The site posed a familiar chemical problem: how to cover a largely helical surface, rich in aromatic and aliphatic side chains, while accommodating the charged and polar groups scattered among them. It belonged to a DUF4364 domain-containing protein from the TACK group, possibly a single domain of that protein, and the binder was an antibody Fv. Nothing here was measured; every structure and outcome was computed.

Target sequence: MIKKRTYLDIIAEILSAASVNEGVKKTHIMYRVNLSYNQLHYYLNFLTELNLLETVELSKSKVYKITSKGKEFLKEYEKIGKILTKSST

Starting design: VH: EVQLVESGGGLVKPGGSLRLSCAASGFTFILYIMHWVRQAPGKGLEWVSSIFVTPVLIYYADSVKGRFTISRDNSGNSLFLQMNSLRVEDTAVYYCARLDVPDYGDGFAFLFDNWGQGTLVTVSS VL: QSVLTQTPSASGTPGQRVTISCSGSRSNINTPNLYWFQQFPGAAPQLLIYRATERASGVPARFSGSKSDTSASLAISGLRSEDEAHYYCAALKIKNLALVFGGGTKVTVL

A model of the two together, with the target as the first chain:
């Protein structure tokens, strides 16, 4: 069986990809996180609605940028990973 | 098997406080969004509060905001609802519910697949 | 928040088809986060339908869900006495992870 990422892992990967100062296009996120078109749109809508991710209008494009709330989520995600490692012992 | 067991309900006077607990077992608690939902006697279901990754993702219904505090103890697999400044209209059975997010390949879905049996809170003079 | 409106009651005899409706705004109804719950007297709600049309694990095929832009329906075919319960539609609002419930429909089996 192939080990699957949890939805928390996918959220963390998206937020990390969007952690650059200028933001990133959705096609970069899709490539970096290895998402299907439908997965990309589900996650981007979810994260934007929760204000973990925001859209920034540039000239003729739209980019996604992590919010301060999203950065706090990533810090707590790292703690979740540490707890899960200890529980498995 | 997934189990959610609420406790801490009882009779309290208006202006009083109660602390509800929800003991979780059979799943990795820290990974899940948890909810409190209540039902006044003879009435419908009403959402009260949700908690995911603390402290970033905590939400309340307007009717309880400022009076109720949701929290979780991930090492102790427990969800809590601290209820202060209780009013007669807070009288209800309080349920905890788990929100699951299974992978569907083409996205994800939210499932409310497990509920506790509820604990009764009665606010009366 | 938008209100989901259900008729308060429905009834049928064993073997009949009963349909329950849930009306609301497009954002509450035409969403992947629309649910139906079954609640027996004295018991917690149980998930029947998610994504408006998908049966939860273990739910018999005689339960089916459908939706349009502003209305969702739950149909119970081959009605049985054990189907006598309250049924709630609900929408999950992602913005605050809030669950918006309909008022519920009491199904009576005659």
């Amino acid at each position: 069986m192939i080990k699957k990422r949890t939805y928390l892992d996918i959220i963390a990967e998206i937020l990390s990809a969007a952690s650059v100062n200028e933001g990133v296009k959705k096609t970069h996120i899709m490539y970096r996180v290895n998402l299907s078109y439908n997965q990309l749109h589900y996650y981007l809508n979810f994260l934007t609605e929760l204000n973990l991710l925001e859209t920034v209008e540039l000239s003729k494009s739209k980019v996604y940028k992590i919010t301060s709330k999203g950065k706090e989520f990533l810090k707590e995600y790292e703690k979740i990973g540490k707890i899960l490692t200890k529980s498995s012992t | 098997e997934v189990q959610l067991v609420e406790s801490g309900g009882g009779l309290v006077k208006p202006g009083g406080s109660l602390r509800l607990s929800c003991a979780a077992s059979g799943f990795t608690f820290i990974l899940y969004i948890m909810h409190w939902v209540r039902q006044a006697p003879g009435k419908g279901l009403e959402w009260v509060s949700s908690i995911f990754v603390t402290p970033v993702l905590i939400y309340y219904a307007d009717s309880v905001k400022g009076r109720f505090t949701i929290s979780r103890d991930n090492s102790g697999n427990s969800l809590f609802l601290q209820m202060n400044s209780l009013r007669v209209e807070d009288t209800a059975v309080y349920y905890c519910a788990r929100l699951d997010v299974p992978d569907y390949g083409d996205g994800f879905a939210f499932l409310f697949d497990n509920w506790g049996q509820g604990t009764l809170v009665t606010v009366s003079s | 928040q938008s209100v989901l409106t259900q008729t308060p009651s429905a009834s049928g005899t064993p073997g009949q088809r009963v349909t329950i409706s849930c009306s609301g705004s497009r954002s509450n109804i035409n969403t992947p986060n629309l649910y139906w719950f079954q609640q027996f007297p004295g018991a917690a709600p149980q998930l029947l339908i998610y994504r408006a049309t998908e049966r939860a694990s273990g739910v018999p095929a005689r339960f089916s869900g459908s939706k349009s832009d502003t209305s969702a329906s739950l149909a119970i075919s081959g009605l049985r006495s054990e189907d006598e319960a309250h049924y709630y539609c609900a929408a999950l609002k992602i913005k605050n992870l809030a669950l918006v419930f309909g008022g519920g429909t009491k199904v009576t089996v005659l």

Numbering runs sequentially along each chain. Binder residues carry VH or VL, and residues without a prefix belong to the target.

In the starting model, CDR-H1 lay against Y7, L8, I80 and L84, while CDR-H2 covered Y7, L8 and the helix bearing K69, F73 and E76. CDR-H3 reached Y42, Y43 and F46 and formed a salt bridge to K4, and CDR-L3 met F46, E49 and L50. Each trial mutated the best design so far, the incumbent, and was judged against it.

Trial 1 changed T to L at VH position 54, in CDR-H2, and the binder was predicted to hold the target about as tightly as before. The threonine had only grazed E76, whereas leucine packed against F73, E76, Y77 and I80. However, neighbouring VH V53 lost F73 and E76, so the larger side chain may have redistributed packing more than added to it. The incumbent stayed.

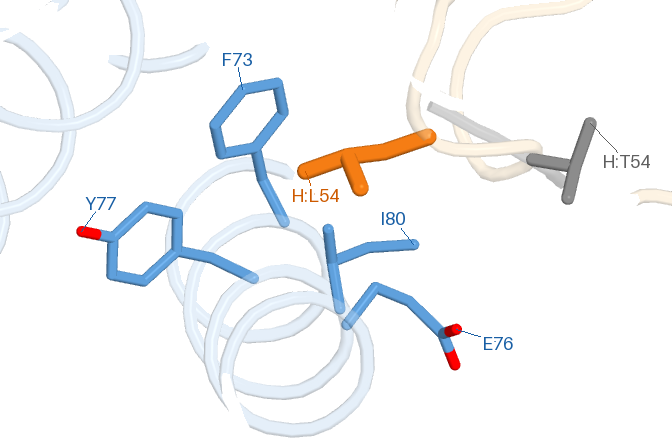
VH T to L at position 54 beside F73, E76, Y77 and I80, with the old side chain gray, the new one orange and target residues blue. Dashes in these pictures mark polar contacts in a single prediction; the text follows the consensus of the predictions, so the two can differ.

In trial 2, with L to R at VH position 57, predicted binding was far weaker than in the incumbent. This CDR-H2 leucine had rested on F73, and the variant had no reliable pose. A long, charged side chain was plausibly a poor substitute on that nonpolar surface.

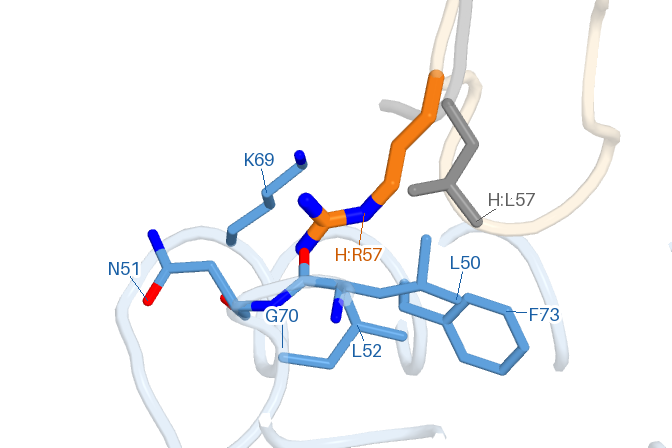
VH L to R at position 57, laid onto the incumbent's pose near L50, L52, K69 and F73.

Trial 3 combined V to P at VH position 53 with P to I at VL position 32, and this form performed far worse in the prediction. The valine had contacted F73 and E76, while the CDR-L1 proline had made no consistent contact. No convincing complex emerged. Adding or removing proline alters backbone freedom, so either mutation could have reshaped a loop.

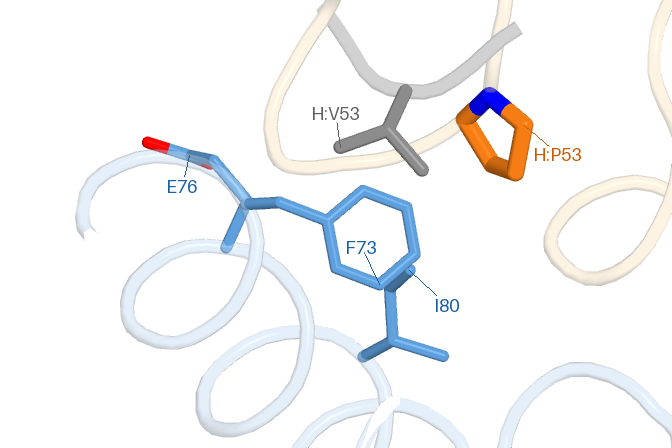
VH V to P at position 53, laid onto the incumbent's pose near F73, E76 and I80.

Trial 4 made L to Y at VH position 57 and F to L at VH position 108, leaving a binder expected to bind less tightly. The tyrosine gave up F73, packed on L52 and K69, and hydrogen-bonded to the K69 backbone. In CDR-H3, the new leucine touched Y43 and F46 where phenylalanine had covered Y42 and Y43. The added hydrogen bond did not rescue the pair, which was dropped.

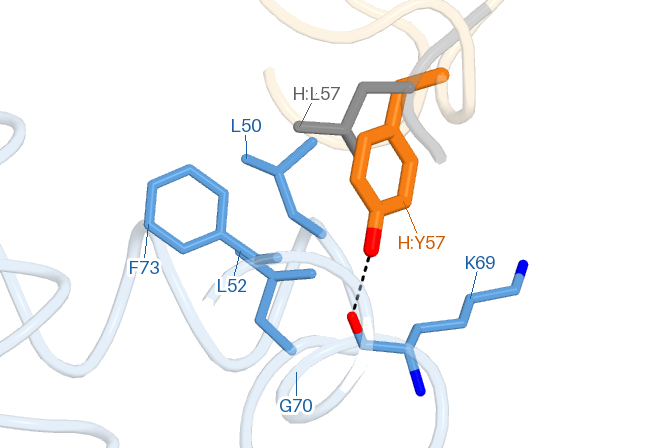
VH L to Y at position 57 with L50, L52, K69 and F73.

In trial 5, carrying I to F at VH position 33 and F to I at VH position 108, computed binding was weaker than in the incumbent. The CDR-H1 isoleucine had just brushed Y7, and its aromatic replacement packed on Y7 and F46. VH I108 kept Y42 and Y43, although VH P55 lost E76. These contacts did not clearly explain the decline.

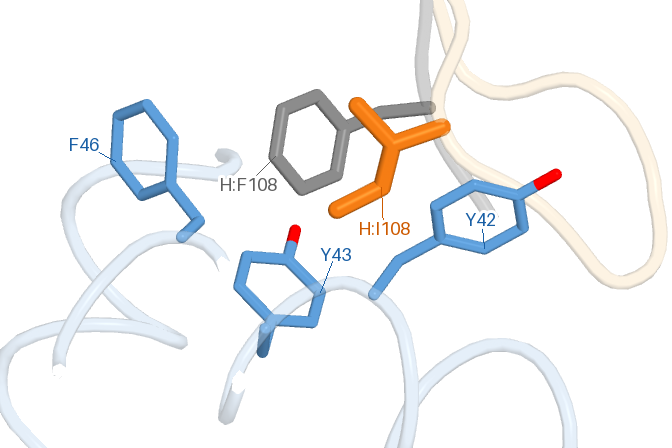
VH F to I at position 108 against Y42, Y43 and F46.

Trial 6 changed I to E at VL position 94, and this form was predicted to perform far worse than the incumbent. The CDR-L3 isoleucine had packed against F46, E49 and L50. With glutamate, the binder adopted a different pose, in which this residue made a backbone hydrogen bond to the target's Y31. Placing a carboxylate on a hydrophobic patch, beside the like charge of E49, probably disfavored the original arrangement.

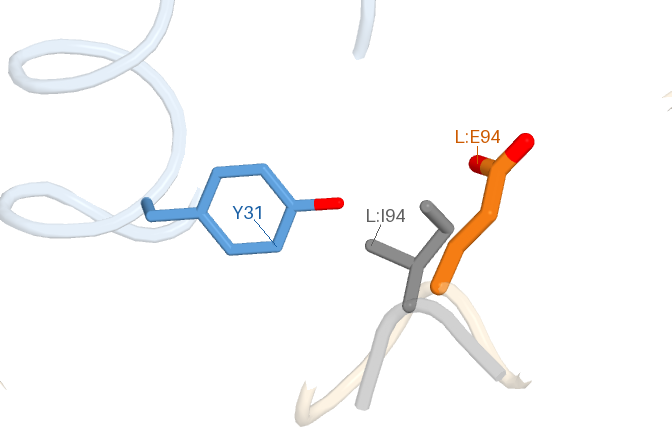
VL I to E at position 94 near Y31, with the old binder laid onto the new pose.

Trial 7 made F to L at VH position 108 alone, leaving predicted binding about as tight and the incumbent in place. Leucine packed on Y42 and Y43 just as phenylalanine had, suggesting that an aromatic ring was dispensable here. It also made the tyrosine at VH position 57 the likelier liability in trial 4.

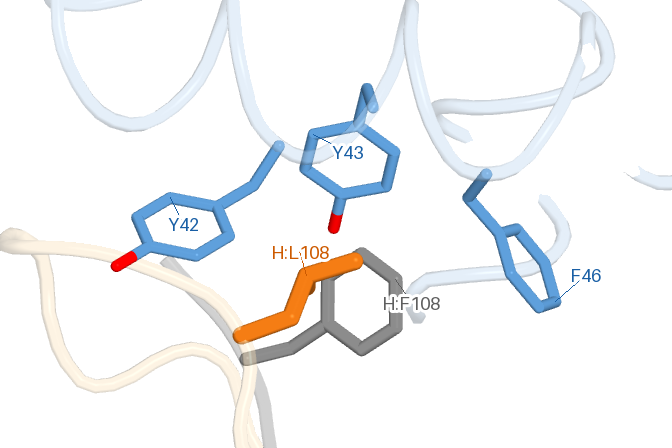
VH F to L at position 108 against Y42, Y43 and F46.

In trial 8, pairing I to Y at VH position 33 with L to V at VH position 57, modelled binding was far weaker than in the incumbent. The original residues had grazed Y7 and packed on F73, respectively, but the variant could not be placed with confidence. Tyrosine may have crowded its surroundings, or valine may have been too short to reach F73.

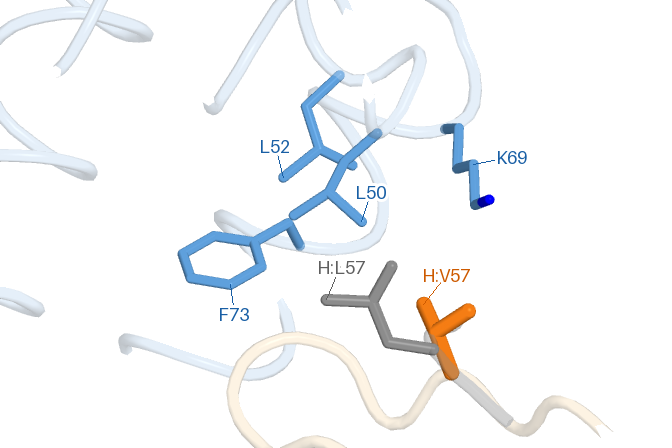
VH L to V at position 57, laid onto the incumbent's pose near L50, L52, K69 and F73.

Trial 9 joined F to K at VH position 110 with L to I at VL position 97, a form computed to perform far worse. The CDR-H3 phenylalanine had sat on F46 and the CDR-L3 leucine on L50, and no dependable pose remained. Burying lysine's charge seemed the greater hazard, though isoleucine's different branching could also have mattered.

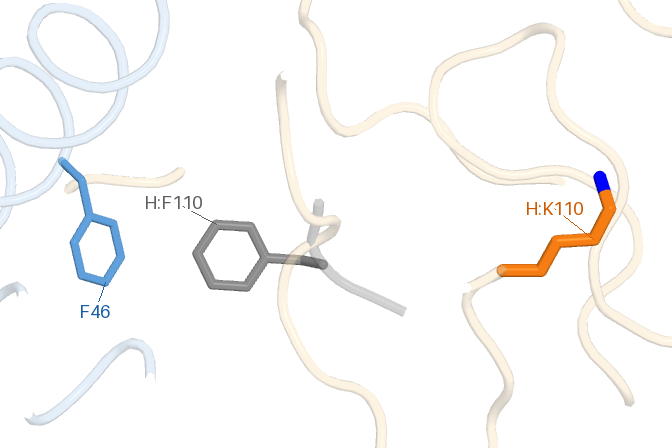
VH F to K at position 110, laid onto the incumbent's pose beside F46.

Trial 10 changed F to W at VH position 108, and the binder was expected to bind about as tightly, so the incumbent stood. The larger ring retained Y42 and Y43 and added F46. Taken with the leucine result, this suggested a position that accepted hydrophobic side chains of different sizes without rewarding extra bulk.

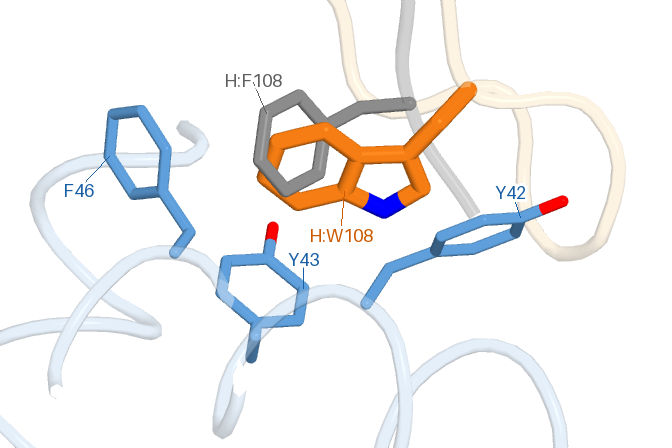
VH F to W at position 108 against Y42, Y43 and F46.

In trial 11, with F to Y at VH position 108 and R to G at VL position 51, predicted binding was weaker than in the incumbent. Tyrosine only skimmed Y42, losing the packing on Y42 and Y43, and the CDR-L2 glycine lost arginine's light touch on Y42. Since tryptophan had fitted, size was an unlikely cause; the hydroxyl or the missing arginine could have been responsible.

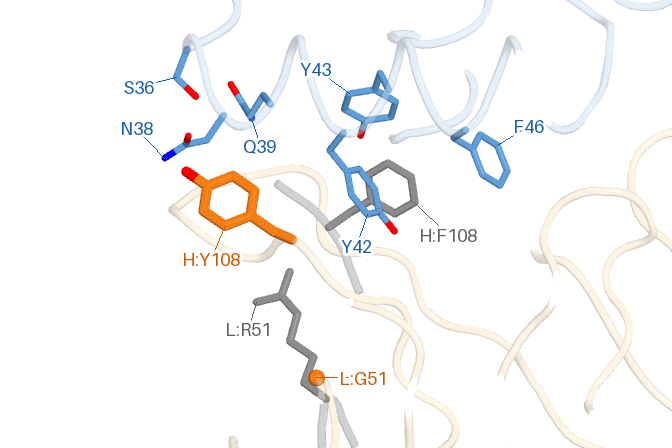
VH F to Y at position 108 and VL R to G at position 51, near N38, Y42, Y43 and F46.

Trial 12 combined Y to K at VH position 59 with K to L at VL position 95, and the modelled form performed far worse than the incumbent. The CDR-H2 tyrosine had hydrogen-bonded to K69, and the CDR-L3 lysine had lain marginally against E49 and L50. The resulting pose was too uncertain to read. One mutation put positive charge near K69 and the other removed it near E49, so either might have been unfavorable.

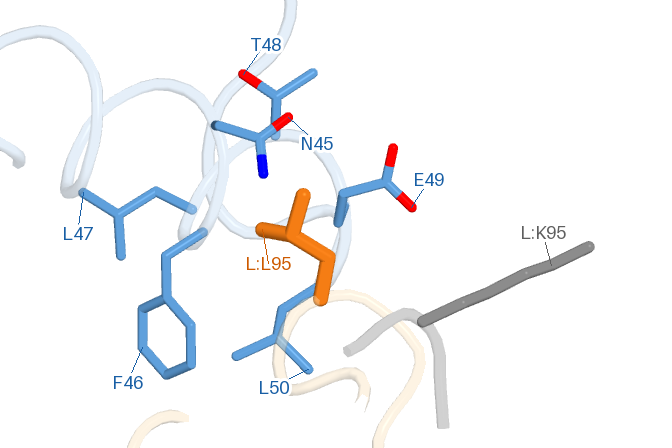
VL K to L at position 95, laid onto the incumbent's pose near F46, E49 and L50.

Trial 13 made Y to W at VH position 32 and F to Y at VH position 110, leaving a binder predicted to bind far less tightly. The CDR-H1 tyrosine had scarcely met Y7, and the phenylalanine had packed on F46. No trustworthy pose was found. As with lysine, a polar group at VH position 110 may have been hard to bury, but the bulky tryptophan was also a candidate.

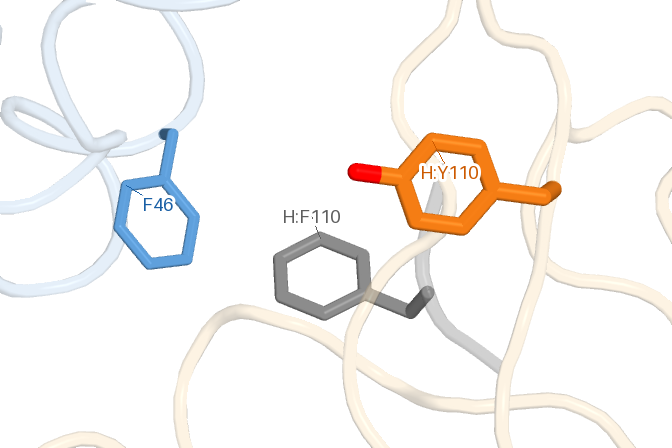
VH F to Y at position 110, laid onto the incumbent's pose beside F46.

In trial 14, with L to F at VL position 92, computed binding was stronger than in the incumbent. Neither side chain at this CDR-L3 position made lasting contact with the target, though VH L57 gained packing on L50. The benefit was presumably indirect, perhaps through firmer support for the binding loops. This variant became the incumbent.

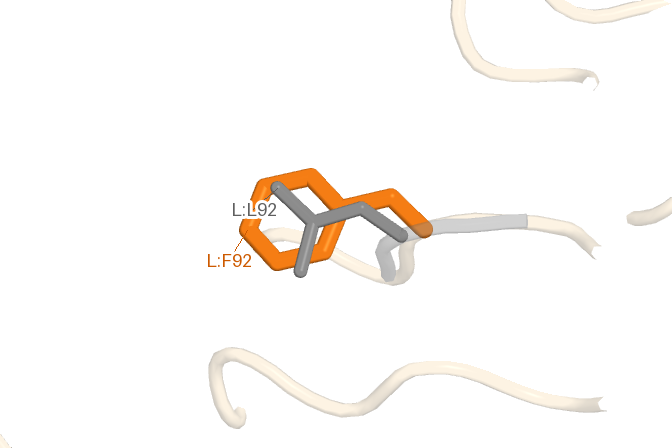
VL L to F at position 92, with no target residue close enough to be drawn.

Trial 15 added I to V at VH position 30 and D to G at VH position 100, and this form performed better in the prediction. The CDR-H1 isoleucine had by then been contacting only I80, whereas valine met I80 and L84. The CDR-H3 position had no steady contact before or after, so any effect there probably came through loop shape or charge. VH F52 shifted from Y7 and L8 to L50 and F73, but it had also done so in trial 10 without benefit. Both mutations were carried forward, with the credit unresolved.

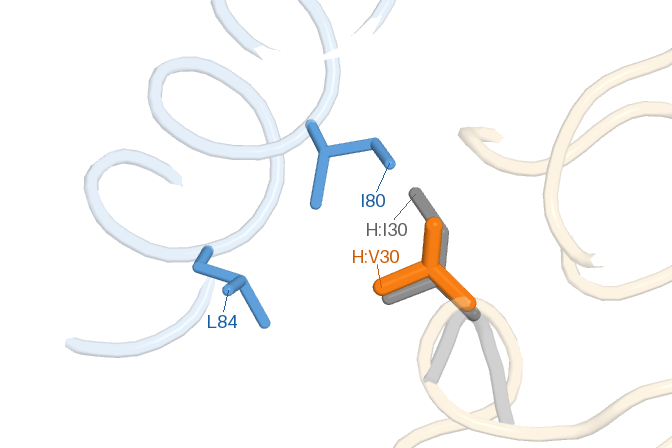
VH I to V at position 30 against I80 and L84.

Trial 16 made Y to M at VH position 32 and I to R at VL position 94, and the binder was expected to bind less tightly than the new incumbent. Methionine lost the faint contact with Y7. Arginine kept F46 and E49 and formed a salt bridge with E49, but gave up L50, while VH F110 lost a contact it had acquired with Y42. Given the glutamate result, nonpolar packing at VL position 94 may have been worth more than either charge, though methionine's share was unknown.

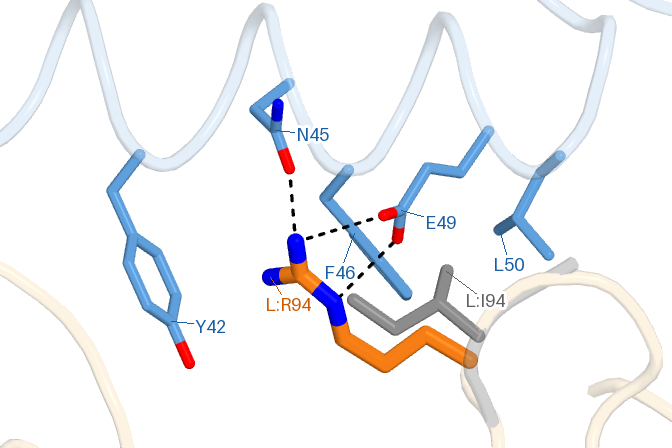
VL I to R at position 94 with Y42, F46, E49 and L50.

In trial 17, with D to P at VH position 103 and F to L at VH position 110, predicted binding was stronger than in the incumbent. The aspartate's salt bridge to K4 had already faded to a marginal contact, and proline made no steady contact. Leucine kept F46 but released Y42. Elsewhere, VH L31 gained L84 and VH D106 hydrogen-bonded to N38. Proline may have stiffened CDR-H3, or leucine may have fitted more comfortably; the pair entered the incumbent together.

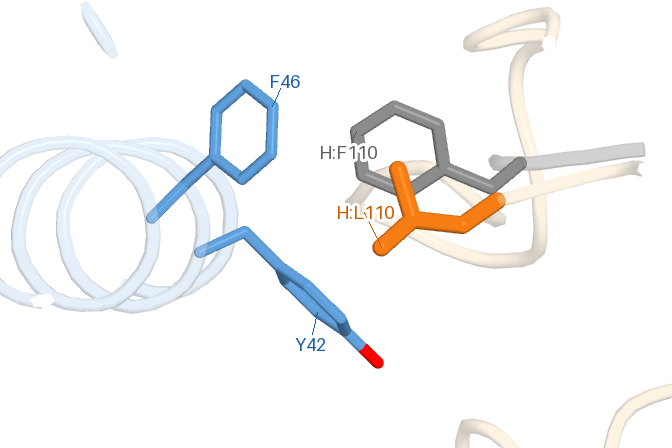
VH F to L at position 110 beside Y42 and F46.

Trial 18 changed G to M at VH position 107, a form modelled as performing worse than the incumbent. Glycine had lightly touched Y42, while methionine found no stable contact. VH D106 lost its hydrogen bond and packing with N38, and VH L31 lost L84. Glycine's flexibility or small size probably helped CDR-H3 position the adjacent aspartate, and it was retained.

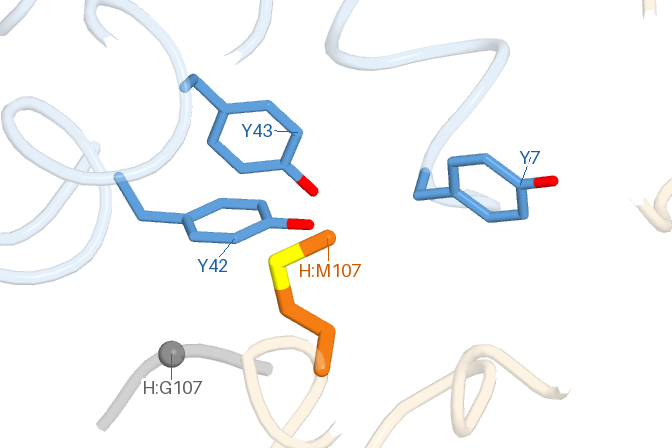
VH G to M at position 107 near Y7, Y42 and Y43, with the old binder laid onto the new pose.

The best design overall was therefore that of trial 17. It carried L to F at VL position 92 and, in VH, I to V at position 30, D to G at 100, D to P at 103 and F to L at 110. Its interface was modelled with confidence, and it was predicted to bind far better than the start.

Final design: VH: EVQLVESGGGLVKPGGSLRLSCAASGFTFVLYIMHWVRQAPGKGLEWVSSIFVTPVLIYYADSVKGRFTISRDNSGNSLFLQMNSLRVEDTAVYYCARLGVPPYGDGFALLFDNWGQGTLVTVSS VL: QSVLTQTPSASGTPGQRVTISCSGSRSNINTPNLYWFQQFPGAAPQLLIYRATERASGVPARFSGSKSDTSASLAISGLRSEDEAHYYCAAFKIKNLALVFGGGTKVTVL

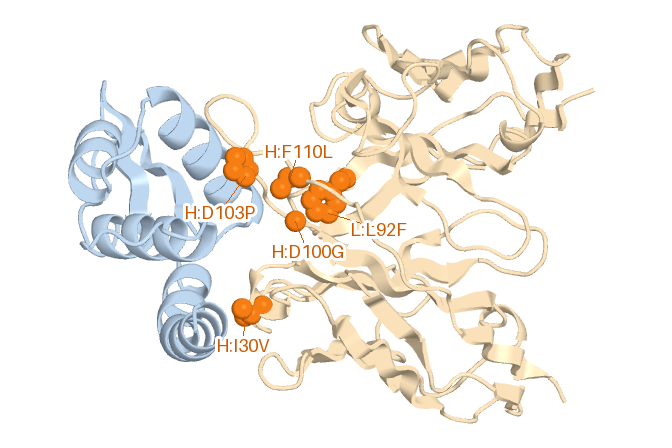
The whole final complex, with the target pale blue, the binder pale orange and side chains that differ from the start as orange spheres.

The predictions favored broad hydrophobic coverage of this target. At Y42, Y43, F46 and L50, that meant isoleucine at VL 94, leucine at VL 97 and VH 110, and phenylalanine at VH 108, where leucine and tryptophan had served comparably. Across L50, L52 and F73, it meant VH F52 and VH L57, the latter never replaced without a predicted loss. VH V30, L31, V53 and V101 completed the nonpolar cover over Y7, L8, I80, I83 and L84.

The favored hydrogen bonds joined VH L31 to Y7 and VH V56 to K69 through backbone groups, and VH D106 to N38. Loop residues with little or no contact also appeared to matter, notably phenylalanine at VL 92 and glycine at VH 107. The predictions argued against charge at VH 57 or VL 94 and, less certainly because the mutations came in pairs, against polar groups at VH 110, aromatic rings at VH 33 and replacing VH Y59. They gave no reason to trade established nonpolar packing for an extra hydrogen bond or salt bridge.